Biochemist: The target is a HIT domain-containing protein from Blastocystis sp. subtype 1, possibly just one domain of it, and the binder is a 92-residue minibinder.

Target sequence: MMHPGCAVRAMATGESTLFEKIANKSIPSKLLFEDDVCCAFYDVHPCAPVHFLVVPKKCENLTQLRYMRDDQEALVGHLMHVASKLAIREGLGDGYRIVVNDGKDALQSVFHLHIHVIGGKKCGWPPI

Starting binder: GPLDVDPRLIPVGDSPEAFFAALRPRVEQYERALRRARTKAEREEVYATFKRWLERQEEEARRRRPEWPEAVLGEGMYEARYIVAQLLRELQ

The two are predicted to dock like this:
């Protein structure tokens, strides 16, 4: 997961992922939601009027959805439940889209599991 | 004015470590420009300038070093944007 000599980690203060640093407040963060295991915050590249991410506080093996272990089903289910509750709180009662990007073809750029919640406008179809 | 920051791209070179080490003080210039701005419009202009600069910077790095993995380049670029975006939100 960590790449030896990667300067991106020096800018982000060591071995933790960016989203871990947001979750533990190592960088200034205004969180939309926080509990013992996860947090949520607005995406810096919003593609819609409401666009936020829900992430587990610790990355561990969850660099990509494909590495989820069987004993993490409750955690990922909780992330999805938090995403749905926050979507309603953010005014997305008419609908929203949830996206998890896994790997290069999905253009994943942060290797820490994150659930996109996107809404506030009518979404397009097909998705791409 | 609030846009008195160095507009030049950071040379990409061979070393991702050197590249991001050089990027950090430039990001800090944009943070200082945000803090100096006196109005919401000025802060939004600083942020828009930063976004454009960082997008050009990322495009140049991807062009010059297509072999750098996404975990090296993409995460660092996202972090830089996050830092400045969060500061803008805190000031407004």
């Amino acid at each position: 997961m960590m790449h030896p000599g990667c300067a991106v980690r020096a800018m982000a203060t060591g071995e933790s992922t960016l989203f871990e640093k947001i979750a533990n407040k190592s960088i200034p963060s205004k969180l939309l939601f926080e509990d013992d295991v996860c947090c949520a915050f607005y995406d810096v590249h919003p593609c819609a009027p409401v666009h936020f991410l829900v992430v587990p506080k610790k990355c561990e093996n969850l660099t990509q959805l494909r590495y989820m272990r069987d004993d993490q089903e409750a955690l990922v289910g909780h992330l999805m439940h938090v995403a749905s509750k926050l979507a309603i709180r953010e005014g997305l009662g008419d609908g929203y889209r949830i996206v998890v990007n896994d790997g290069k073809d999905a253009l994943q750029s942060v290797f820490h599991l994150h659930i996109h919640v996107i809404g506030g406008k009518k979404c397009g179809w097909p998705p791409i | 004015g609030p846009l008195d920051v160095d507009p030049r791209l950071i040379p990409v070179g061979d070393s991702p470590e050197a590249f991001f080490a050089a990027l950090r003080p430039r990001v800090e210039q944009y943070e200082r420009a945000l803090r100096r701005a006196r109005t919401k419009a000025e802060r939004e202009e600083v942020y828009a300038t930063f976004k454009r600069w960082l997008e050009r910077q990322e495009e140049e790095a991807r062009r010059r070093r297509p072999e750098w993995p996404e975990a090296v380049l993409g995460e660092g670029m996202y972090e830089a944007r996050y830092i400045v975006a969060q500061l803008l939100r805190e000031l407004q």

Where do they meet?

Structural biologist: The site is mostly loops. Target L18, F19, I22, I27 and V44 offer hydrophobic surface, bordered by S29, Y42, D43, H45 and the loop from S109 to F111. The binder lays its third helix across them. All structures and changes in binding here are computed predictions, with nothing measured at the bench.

Biochemist: Each variant edits the template, meaning the best binder so far. What does D6P/L54V/E55D/L87A do? None of those residues holds a steady contact with the target.

Structural biologist: Predicted binding is improved, and this becomes the template. The pose shifts, binder D55 grazes target H45, and binder Y78 stops packing on H45. The effect may be indirect, and no single edit can be credited.

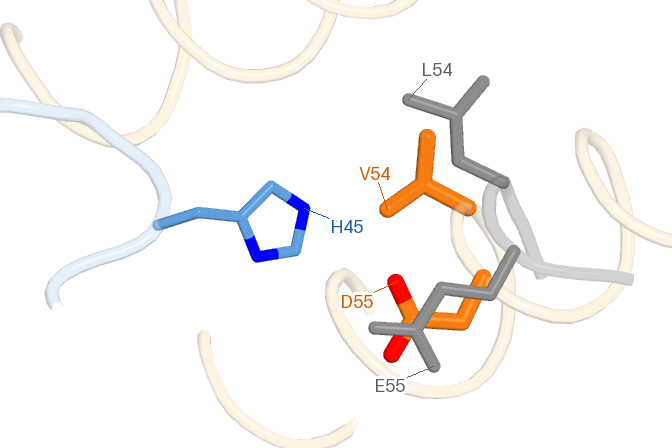
E55D and L54V near target H45, with old side chains gray, new ones orange and target residues blue. Only one of the repeated predictions is pictured each time, with dashes for its possible hydrogen bonds; a bond that most other predictions lack is treated as absent in the text.

Biochemist: And P69V/A71Q/Y78F/Q86D? P69 has no steady contact, A71 packs on target F111, and Q86 on target S29 and K30. Y78 lies against target L18, F19 and V110 and hydrogen-bonds to D43 and the V44 backbone.

Structural biologist: Predicted binding is greatly reduced, with no reliable pose. Phenylalanine lacks the hydroxyl that presumably makes those hydrogen bonds, but the other edits could also be responsible.

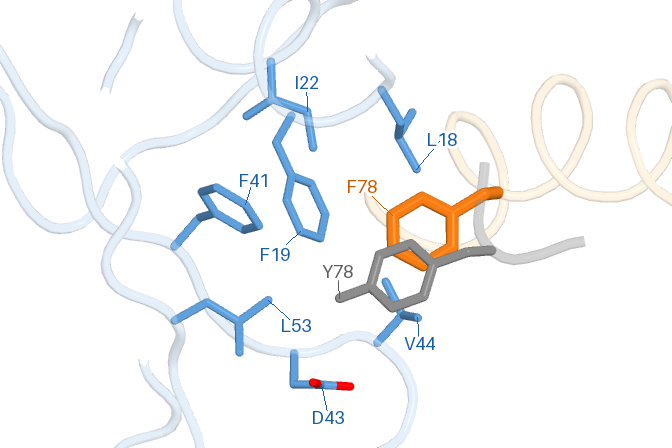
Y78F among target L18, F19, D43 and V44.

Biochemist: What about F20L, in the first helix, without steady target contact?

Structural biologist: It improves predicted binding and is carried forward. Binder L20 makes no steady contact either, but binder E79 now packs on target I27, and binder Q86 hydrogen-bonds to the target's K30 backbone. Perhaps the smaller side chain adjusts how the helices sit together.

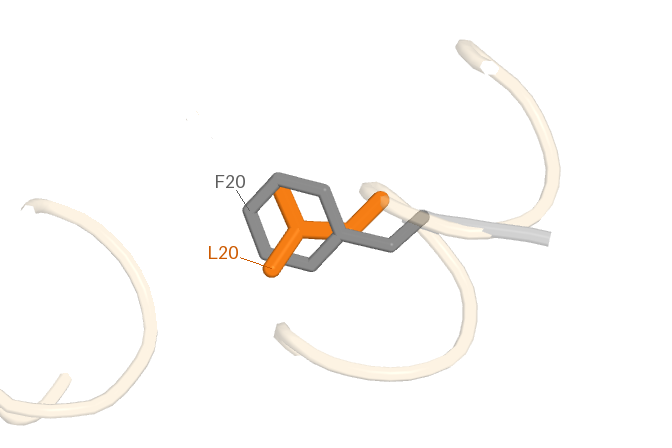
F20L, with no target residue close enough to draw.

Biochemist: E75 hydrogen-bonds to the backbone of target L18 and packs on L18 and V110. How does E75D fare?

Structural biologist: Predicted binding is sharply reduced, and no pose can be trusted. Aspartate keeps the charge but is one methylene shorter, so it probably cannot reach that backbone.

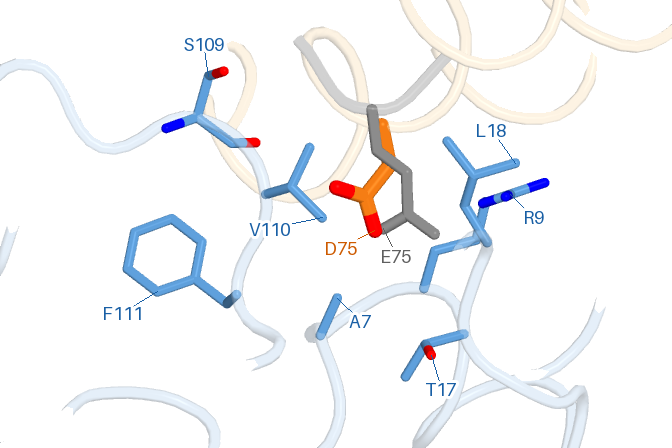
E75D near target R9, L18, S109 and V110.

Biochemist: And E79D, where the glutamate rests on target L18 and I27?

Structural biologist: The binder has no dependable placement, and predicted binding is much reduced. Glutamate's aliphatic stem likely covers those hydrophobic residues, whereas aspartate brings its charge closer to the helix and offers less to pack with.

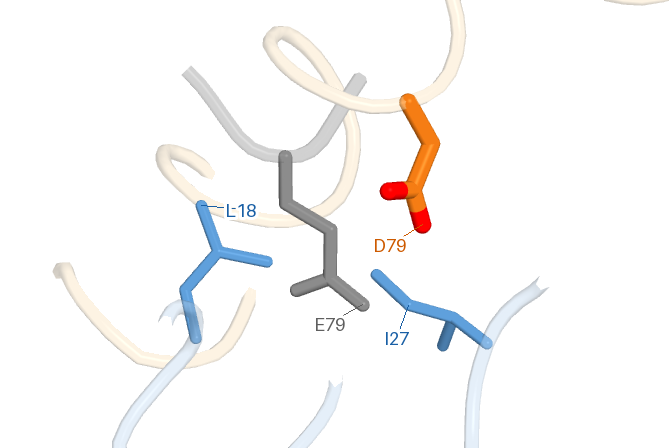
E79D beside target L18 and I27.

Biochemist: Take E75Q/Q86R. E75 has its contacts with target L18 and V110, and Q86 bonds to the target's K30 backbone.

Structural biologist: Predicted binding is heavily reduced, leaving no credible pose. One edit removes a negative charge and the other adds a positive one near a target lysine. Either could hurt.

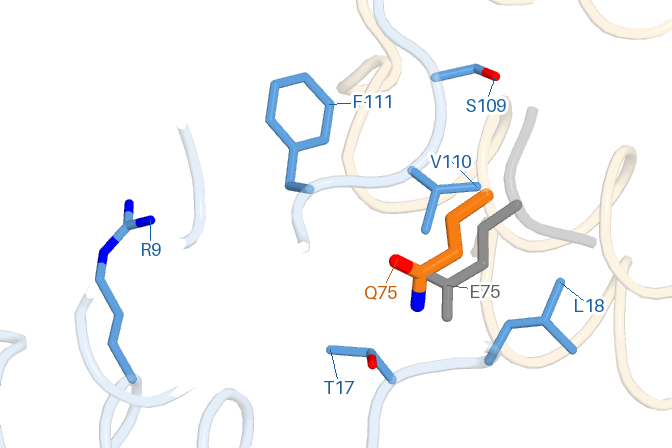
E75Q near target R9, L18 and V110.

Biochemist: What happens with R81W/Y82Q? R81 packs on target V44. Y82 packs on target I22, I27, F41 and V44 and hydrogen-bonds to S29.

Structural biologist: There is a large reduction in predicted binding, and the pose is uncertain. Glutamine probably cannot replace an aromatic ring in that hydrophobic patch, though the bulky tryptophan may contribute.

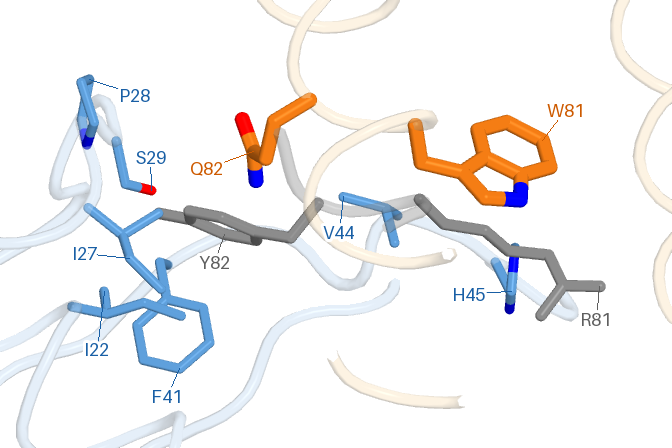
Y82Q and R81W near target I22, I27, F41 and V44.

Biochemist: And K51R/Q86R? K51 only brushes target V44 and H45, while Q86 has its bond to the target's K30 backbone.

Structural biologist: Predicted binding is reduced. Binder R51 still brushes target H45, and binder R86 turns to target P28, packing on it and bonding to its backbone. Binder E70, R81 and Y82 each lose a packing contact, which may outweigh the gains.

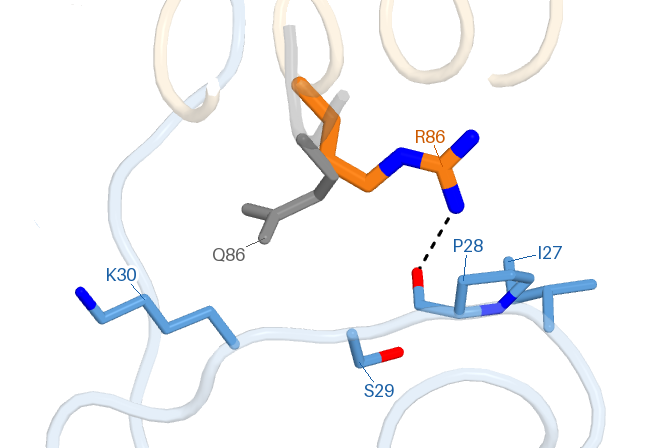
Q86R beside target I27, P28, S29 and K30.

Biochemist: What about R8S/A85V? Binder R8 has no steady contact, and A85 just reaches target V44.

Structural biologist: With predicted binding improved, this is the new template. Binder V85 packs on target V44, plausibly because its branched side chain fills a gap. Binder Y82 and R89 gain hydrogen bonds to the backbones of target P28 and Y42, while a few other contacts go. R8S may share the credit.

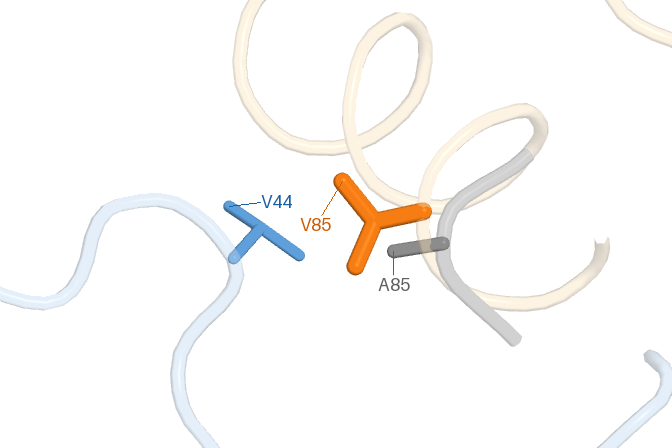
A85V next to target V44.

Biochemist: Consider A71V/Y78R/R89H/E90D. A71 packs on target F111, and Y78 sits among target L18, F19, D43, V44 and V110. R89 bonds to the target backbone at Y42 and D43, and E90 grazes target P28.

Structural biologist: Predicted binding is severely reduced, without a convincing pose. Arginine at 78 would put a charge among largely hydrophobic neighbours, and histidine at 89 has less reach, but these effects cannot be separated.

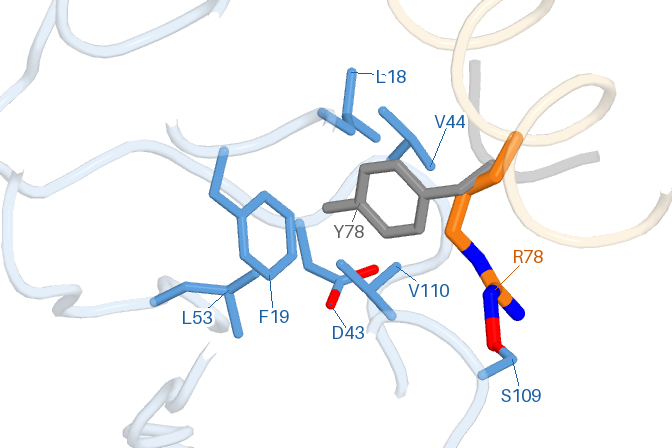
Y78R among target L18, F19, D43, V44 and V110.

Biochemist: G74 makes only glancing contact with target S109 and V110. What does G74L do?

Structural biologist: It greatly reduces predicted binding. The leucine packs on target S109, and binder E79 gains a salt bridge to target K21. However, binder E70 leaves S109, binder E75 loses its backbone bond to S109, and binder Y78 loses target F19. The added bulk seems to wedge the helix away from the loop.

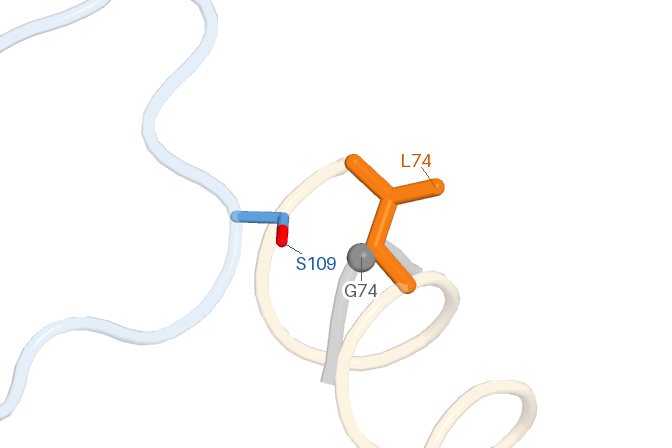
G74L against target S109.

Biochemist: And P16M, in the first helix, with no steady target contact?

Structural biologist: Predicted binding is far reduced, and no clear pose emerges. Contacts do not explain it. Proline may help define the start of that helix.

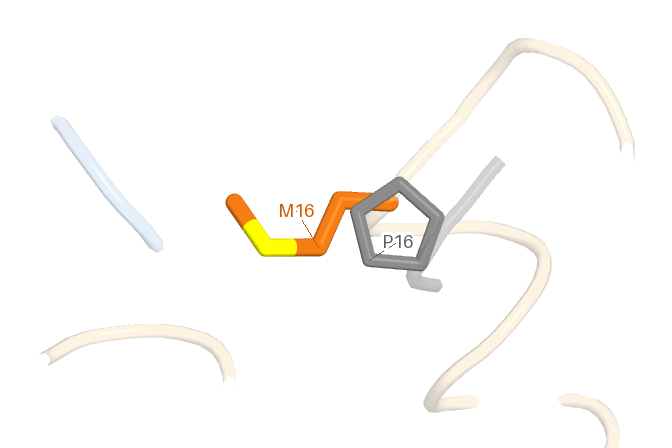
P16M, with no target residue near enough to show.

Biochemist: How about Y82F? The tyrosine packs on target I22, I27 and V44 and bonds to the P28 backbone.

Structural biologist: Predicted binding is reduced. Phenylalanine keeps that packing and adds target S29 and F41, but the hydrogen bond goes, and binder Q86 comes off target P28 and S29. The hydroxyl apparently helps position the ring and its neighbours.

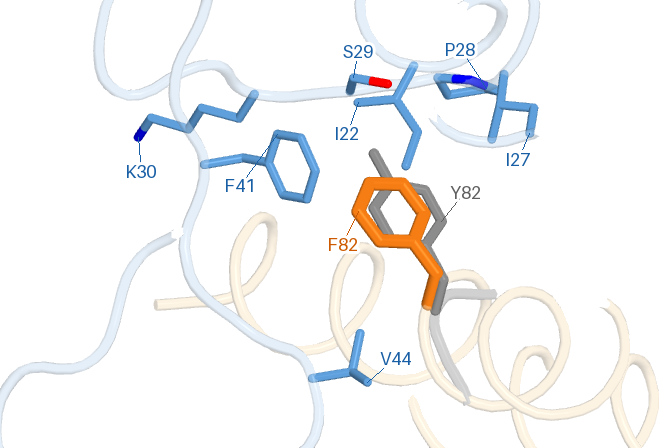
Y82F among target I22, I27, P28, F41 and V44.

Biochemist: What does E75Q do alone? In this template E75 forms a salt bridge with target R9, packs on target L18, and bonds to the backbones of L18 and S109.

Structural biologist: It reduces predicted binding. Glutamine keeps the backbone-to-backbone bond with target S109 and packs on V110, but loses R9 and L18. Taken with E75D, this suggests the position needs both length and negative charge.

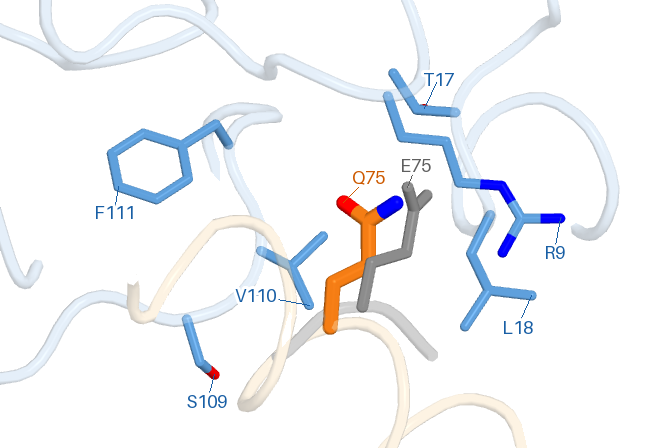
E75Q near target R9, L18, S109 and V110.

Biochemist: And K51L/E70Q? K51 skims target H45, and E70 packs on target S109 and F111.

Structural biologist: Here predicted binding is reduced. Binder L51 has no steady contact, and Q70 keeps target S109 but loses F111. A looser hold on that loop could be the cause, though neither edit is isolated.

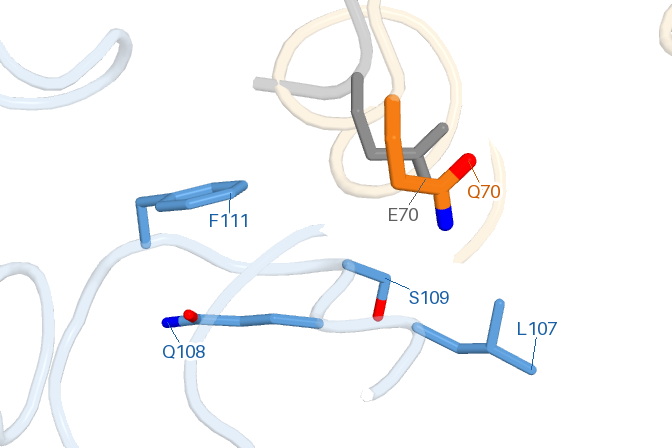
E70Q beside target Q108, S109 and F111.

Biochemist: What about L20F/A71E/M77S/R89Q? Binder L20 and M77 have no steady contact, A71 packs on target F111, and R89 bonds to the target backbone at Y42 and D43.

Structural biologist: Predicted binding is essentially unchanged, so the template stays. The pose shifts, and binder Q89 packs on target Y42 and bonds to the P49 and H51 backbones. Binder E71 lands near the like charge of target E15, and binder E75 trades its salt bridge with target R9 for one with K21. Gains and losses seem to cancel.

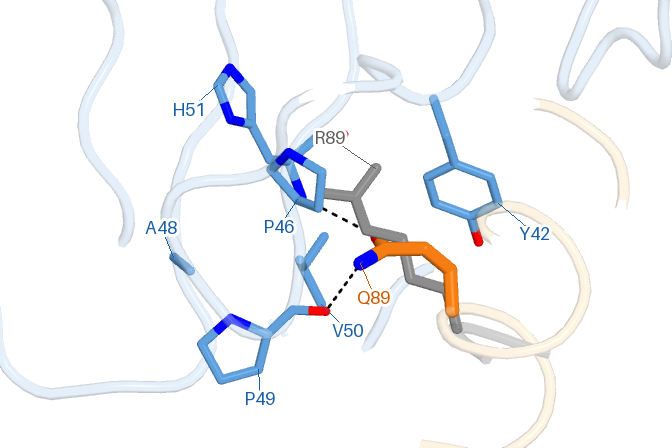
R89Q near target Y42, P49 and H51, with the old binder laid onto the new pose.

Biochemist: And Y82S/R89K? Y82 covers target I22, I27 and V44 and bonds to the P28 backbone, while R89 holds the target backbone at Y42 and D43.

Structural biologist: Predicted binding is strongly reduced, and the binder adopts a different pose. Its S82 only skims target P28 and V44, while K89 packs on target Y42 and bonds to the P49 backbone. Losing the ring probably leaves the hydrophobic patch uncovered, although R89K may matter too.

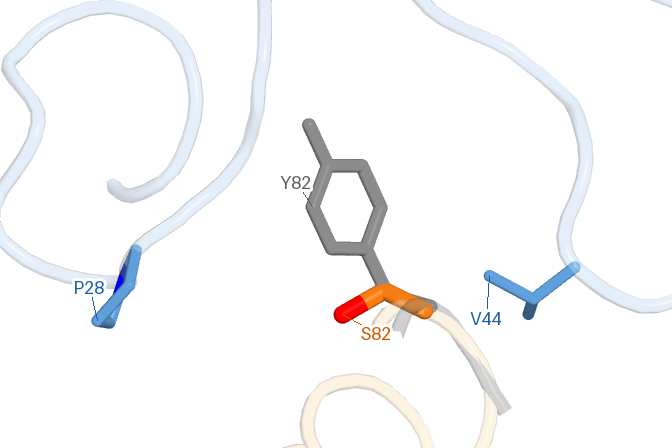
Y82S near target P28 and V44, with the old binder laid onto the new pose.

Biochemist: What happens with W53F/Q86Y? W53 has no steady target contact, and Q86 packs on target P28 and S29.

Structural biologist: Predicted binding is greatly improved, and both edits are kept. Binder Y86 packs on the same two residues, and F53 makes no steady contact. An aromatic ring against proline is often favorable, but the contacts alone do not explain so large a gain, and W53F may act through the binder's fold.

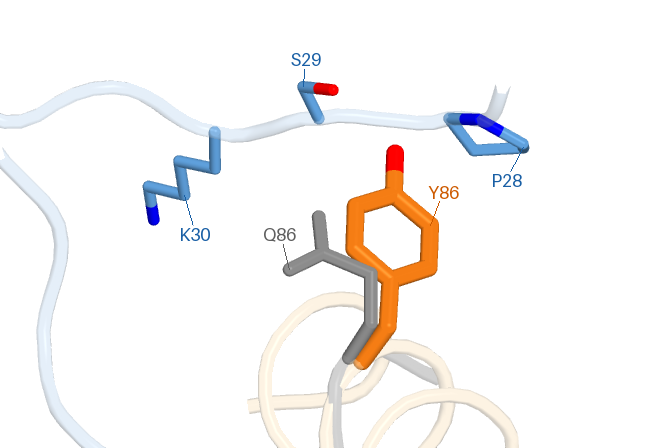
Q86Y beside target P28, S29 and K30.

Biochemist: Which design is best overall?

Structural biologist: That one, carrying D6P/R8S/F20L/W53F/L54V/E55D/A85V/Q86Y/L87A. Its modelled interface is confident, and predicted binding is much improved over the start.

Final binder: GPLDVPPSLIPVGDSPEAFLAALRPRVEQYERALRRARTKAEREEVYATFKRFVDRQEEEARRRRPEWPEAVLGEGMYEARYIVVYALRELQ

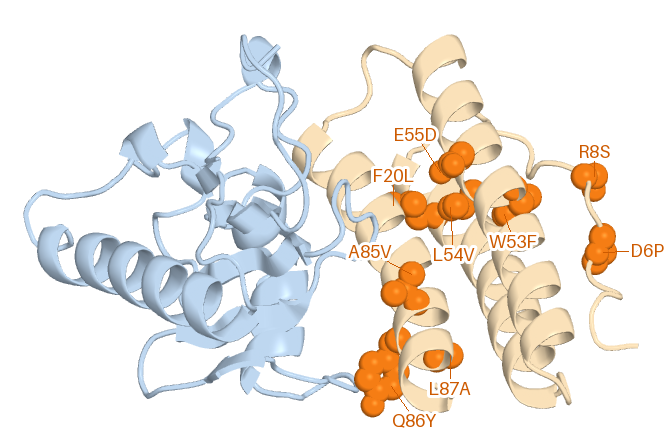
The final complex, with the target pale blue, the binder pale orange and side chains that differ from the start as orange spheres.

Biochemist: So what does this target want from a binder?

Structural biologist: The predictions favor one helix spanning the site. At one end, binder E70 and A71 rest on the target's S109 to F111 loop, and glycine at 74 leaves room for a close approach. Glutamate at 75 reaches target R9 and the L18 backbone, and glutamate at 79 packs on L18.

In the middle, they favor tyrosines that both pack and hydrogen-bond: binder Y78 at target L18, F19 and D43, and binder Y82 at target I22, I27 and P28. The case for Y82 is firmer, since Y78 only changes alongside other edits. Binder R81 and V85 lie on target V44, Y86 on target P28 and S29, and R89 bonds to the target backbone at Y42 and D43, though none of these is tested alone.

They argue against bulk at 74, shortening either glutamate at 75 or 79, neutralizing 75, and removing the hydroxyl or ring at 82. Away from the interface, they favor leucine over phenylalanine at binder position 20 and keeping proline at 16.